Side-chain swaps in a minibinder against TFB5

The binder covered an exposed strand edge near the N-terminus of TFB5, a subunit of the general transcription and DNA repair factor IIH, together with a neighbouring patch of hydrophobic and charged side chains. Nothing was measured in the laboratory: structures and outcomes alike were computed.

Target sequence: MVHATKGVLVTCDATMKQFLLFLDKEHHFIIKDLDETHLLVDAAKATLIQEKMNEMYEENTYVPIKTDN

Starting binder, 82 residues: SNSPWGVIFEKGDVKAAKRVLAKQEEMLENFDDEEAYEKIAEEIESIVEGSDYEVIEVEPIESKEDLEFIIRRVKKFIAENQ

The binder's second strand and the loop before it paired with the target's backbone at M1, H3, T5 and G7. From the binder's third helix, D66 lay against target L9, F69 rested on L9, L34 and H38, and R73 hydrogen-bonded to the L34 backbone. Binder E10 formed a salt bridge with target K32. Each variant was built on and compared with the reference, meaning the best design so far, initially the starting binder.

1. According to the prediction, E59D, F69R and R73N together made the binder worse at holding the target. R69 formed a salt bridge with target D35 and a hydrogen bond with H38, but gave up the ring's packing on L9 and L34. N73 touched K32 and L34 without the former hydrogen bond, while D59 added a backbone bond to L9. Lost hydrophobic packing may have outweighed these polar gains, although no single swap could be blamed.

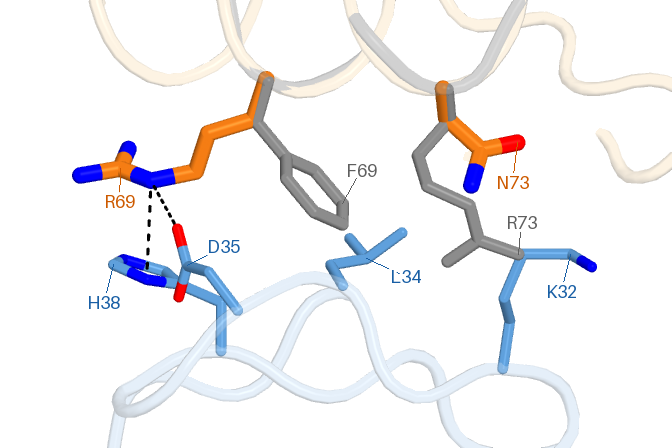
F69R and R73N near target K32, L34, D35 and H38, with the old binder laid onto the new pose; old side chains are gray, new ones orange and target residues blue. Here and below, any dashes link polar atoms that lie close in one sampled model; a bond that most other predictions lack is treated as absent in the text.

2. D66E improved predicted binding over the reference and was carried forward. Both acids packed against target L9, and binder V58 lost its contact with that leucine. The extra methylene may have suited the leucine while keeping the charge, but no new contact explained the gain.

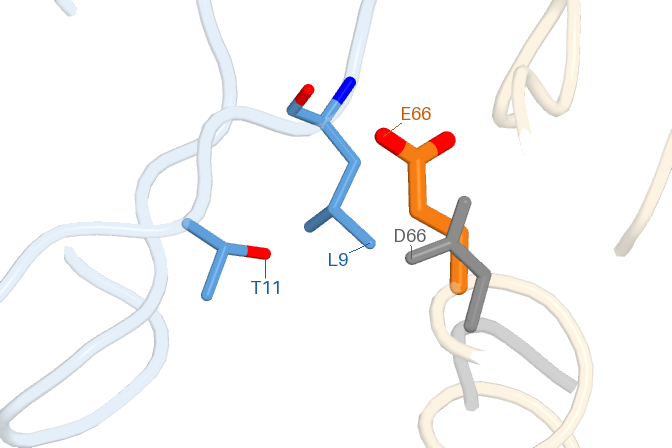
D66E beside target L9 and T11.

3. The E57D variant had a computed affinity similar to the reference and was not kept. The shorter acid lost contact with target A4 but still touched K6 and retained the backbone hydrogen bonds to T5 and G7, which need no particular side chain.

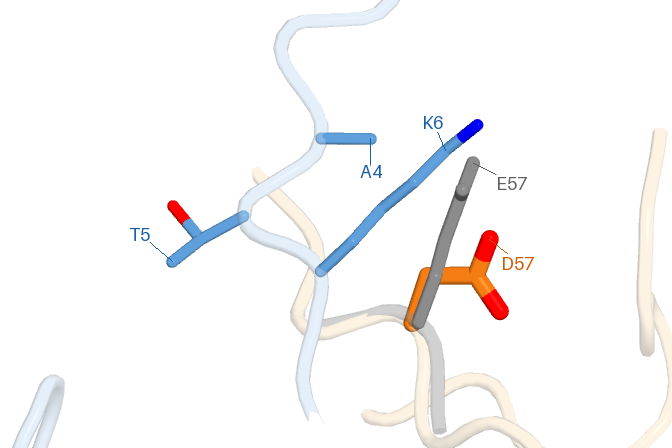
E57D with target A4, T5 and K6.

4. With E10P in place, predicted binding fell sharply. No reliable complex emerged. Proline could not replace the glutamate's salt bridge to target K32 and, lacking an amide hydrogen, may also have disturbed the binder's first strand.

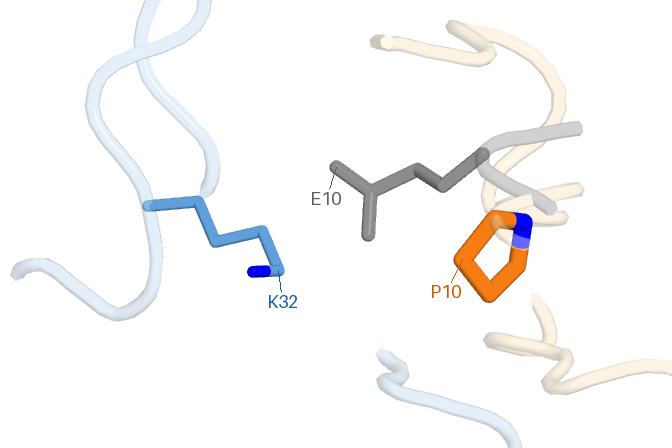
E10P near target K32, with the variant laid onto the earlier design's pose.

5. For E66R, F69H and R73L combined, the modelled consequence was a large loss in complex formation. The binder's placement became uncertain. The swaps reversed a charge beside target L9, put a more polar ring on the L9/L34 patch and removed the side chain that bonded to the L34 backbone. Their shares could not be separated in this variant.

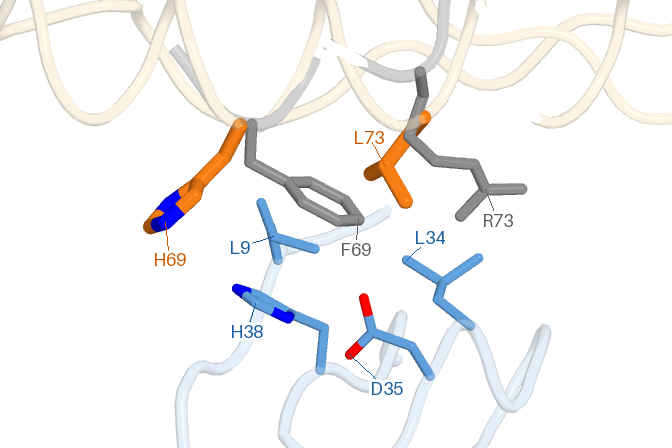
F69H and R73L with target L9, L34, D35 and H38.

6. E66I was predicted to loosen the binder's hold on the target. Isoleucine packed on target L9 as glutamate had, and binder V58 regained that contact too. A hydrophobic neighbour therefore did not guarantee that a hydrophobic swap would help. The charge may have mattered, or the branched side chain may have suited the helix less well.

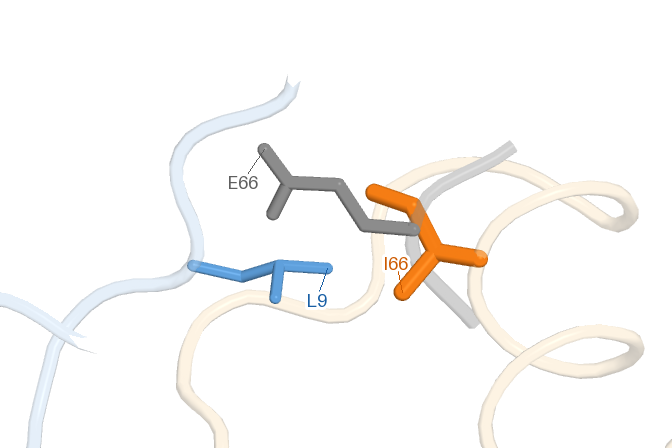
E66I against target L9.

7. Under Y53F, computed binding deteriorated relative to the reference. This loop residue kept its backbone hydrogen bond to target H3 and added one to M1. The contacts did not explain the decline; the missing hydroxyl may have helped shape the binder's own loop.

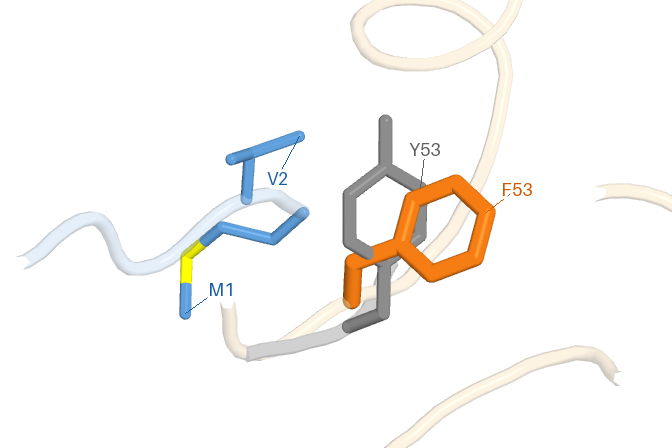
Y53F near target M1 and V2.

8. The E57Q variant showed higher predicted affinity and became the reference. Like the aspartate tried earlier, glutamine kept the backbone bonds to target T5 and G7 and the packing on K6, while losing A4. A negative charge thus appeared unnecessary despite the nearby lysine, although the contacts left the advantage of the amide unexplained.

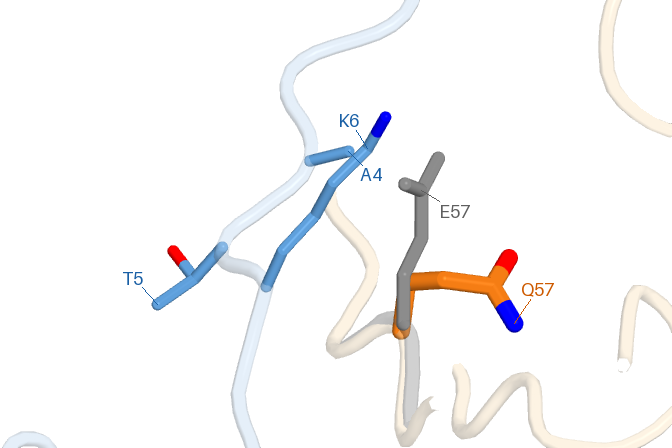
E57Q with target A4, T5 and K6.

9. With E66R introduced alone, modelled binding dropped steeply. The glutamate had rested on target L9, whereas the arginine variant found no dependable binding position. This swap could by itself have accounted for the loss in variant 5. Taken with the aspartate and isoleucine results, it suggested a preference for an acid of sufficient reach, although no charged partner was evident.

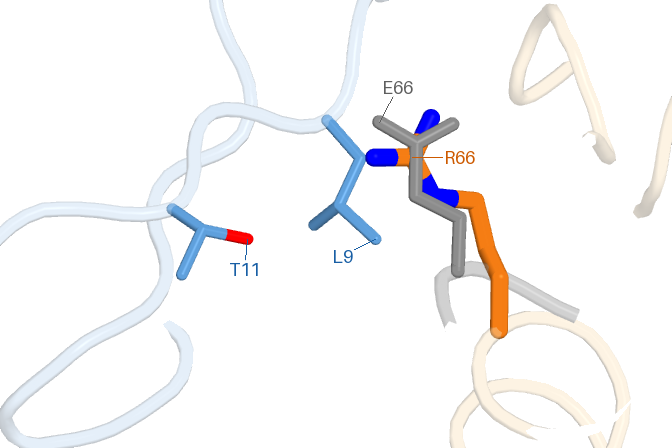
E66R beside target L9 and T11.

10. The computed effect of E10D on complex formation was a loss. Aspartate still formed the salt bridge with target K32, so the right charge was apparently not enough. The shorter side chain may have met the lysine with poorer geometry.

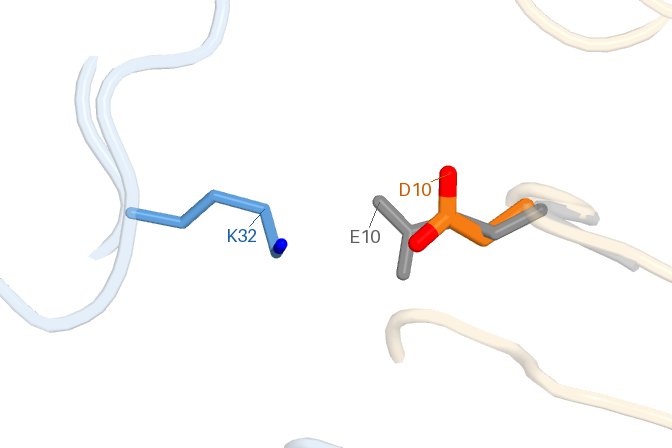
E10D facing target K32.

11. According to the prediction, E10M left the binder much worse at holding the target. Methionine packed against target K32 but could not pair with its charge, and binder I56 shifted from K32 to I31. Since the shorter acid had cost less, charge seemed the first requirement at this position and length the second.

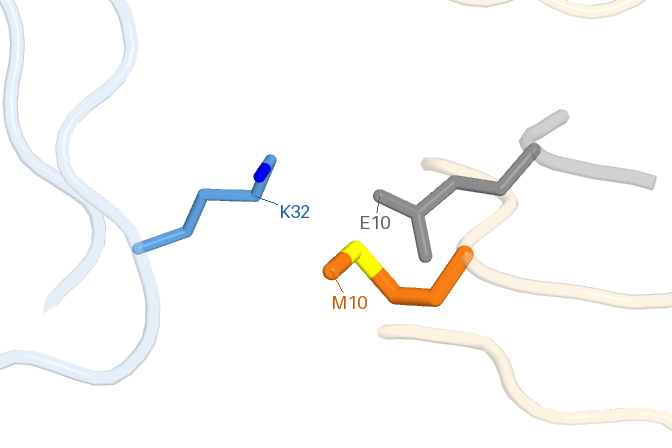
E10M facing target K32.

12. A41M, E59D and P60F together improved predicted binding, and all three were carried forward. In the binder's loop, F60 packed against target V8, which proline had only grazed. D59 kept the backbone bond to G7, position 41 in the second helix had no steady target contact before or after, and binder S51 gained a backbone bond to V2. Covering the valine with an aromatic ring was a plausible source of the gain, but no variant isolated it.

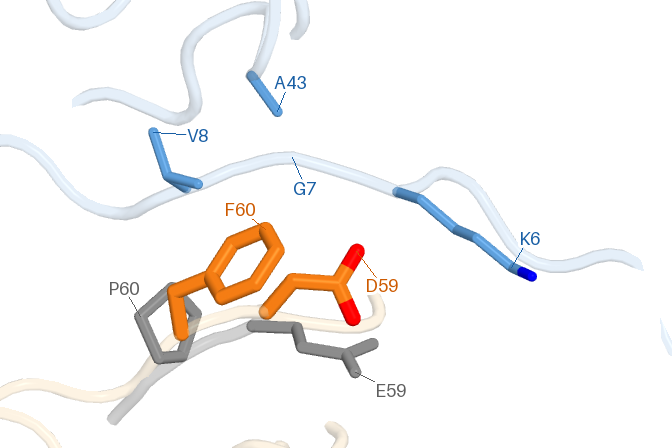
E59D and P60F with target K6, G7, V8 and A43.

13. The F69L variant had far lower computed affinity than the reference. Leucine still touched target L9, L34 and H38, but no longer D35. Further away, binder S51 lost its backbone bonds to M1 and V2, and V55 lost its packing on V2. The smaller side chain may have let the binder settle differently, loosening the end of the strand pairing.

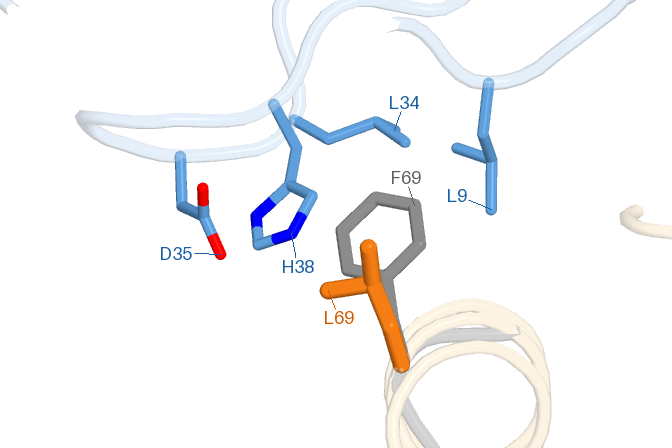
F69L with target L9, L34, D35 and H38, the old binder laid onto the new pose.

14. With V58F in place, predicted binding fell a long way. Valine had touched only target L9, whereas the ring also reached L34 and L40. Yet binder S51 and V55 again lost their contacts with the target's N-terminus. The added bulk probably crowded the interface, so a wider set of hydrophobic contacts did not mean a better fit.

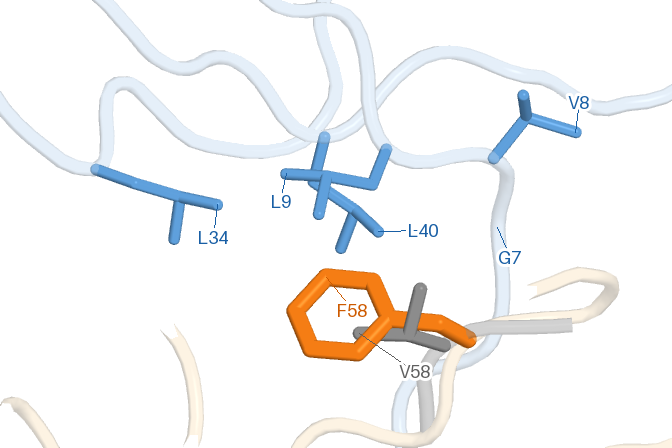
V58F among target G7, V8, L9, L34 and L40.

15. For F69I, the modelled result was a large loss in complex formation. Isoleucine kept target L9 and H38 but reached neither L34 nor D35, and the same N-terminal contacts disappeared. As with leucine, hydrophobicity alone seemed unable to replace the broad, flat ring.

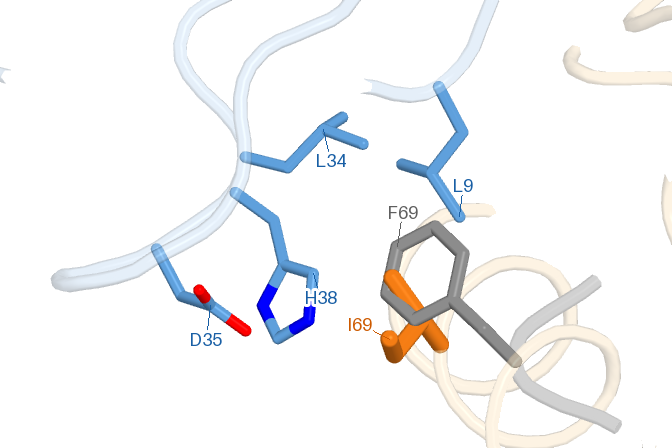
F69I with target L9, L34, D35 and H38.

16. F69D was predicted to weaken the binder's hold severely. No credible arrangement of the two chains was obtained. A short carboxylate would have left target L9 and L34 poorly covered and brought a like charge close to D35.

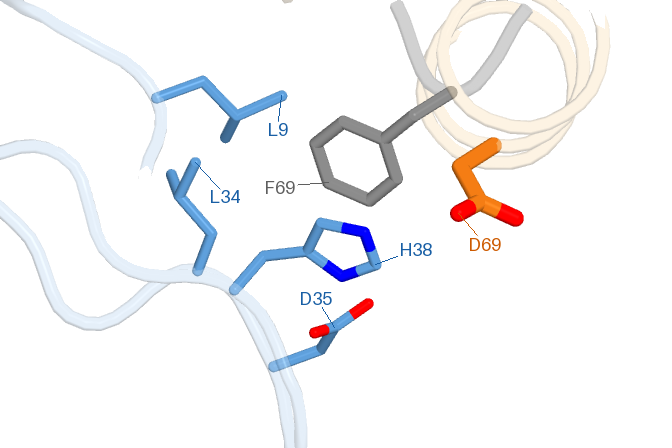
F69D with target L9, L34, D35 and H38.

17. Under E49K, computed binding held steady, and the reference was retained. Either side chain, on the binder's second helix, made only glancing contact with target V2, which probably explained why reversing the charge mattered so little.

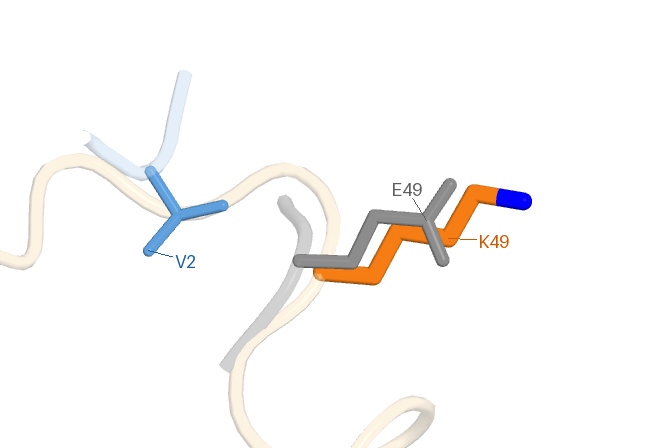
E49K near target V2.

The best design was variant 12, which carried A41M, E57Q, E59D, P60F and D66E. It had a confidently modelled interface and was predicted to bind far better than the starting binder.

Final sequence: SNSPWGVIFEKGDVKAAKRVLAKQEEMLENFDDEEAYEKIMEEIESIVEGSDYEVIQVDFIESKEELEFIIRRVKKFIAENQ

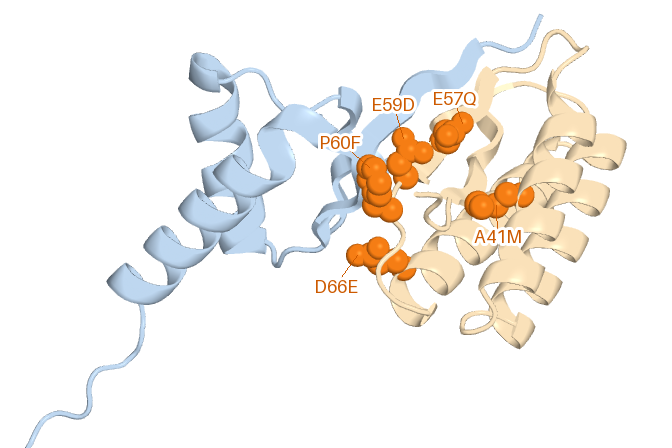
The final complex, with the target in pale blue, the binder in pale orange and the side chains that differ from the start as orange spheres.

Overall, the predictions favored a binder that paired its backbone with the target from M1 to G7, through positions 51, 53, 55, 57 and 59, and supported this pairing with closely fitted side chains. They favored phenylalanine at 69 over the target's L9, L34 and H38, a compact valine at 58 against L9, glutamate at 66 beside the same leucine, and glutamate at 10 opposite K32. Glutamine was preferred to either acid at 57, and tyrosine to phenylalanine at 53. Phenylalanine at 60, covering target V8, was supported only as part of a combined change, and R73 was never varied alone. The predictions disfavored smaller or charged replacements at 69, an aromatic ring at 58, arginine or isoleucine at 66, and shortening or removing the acid at 10.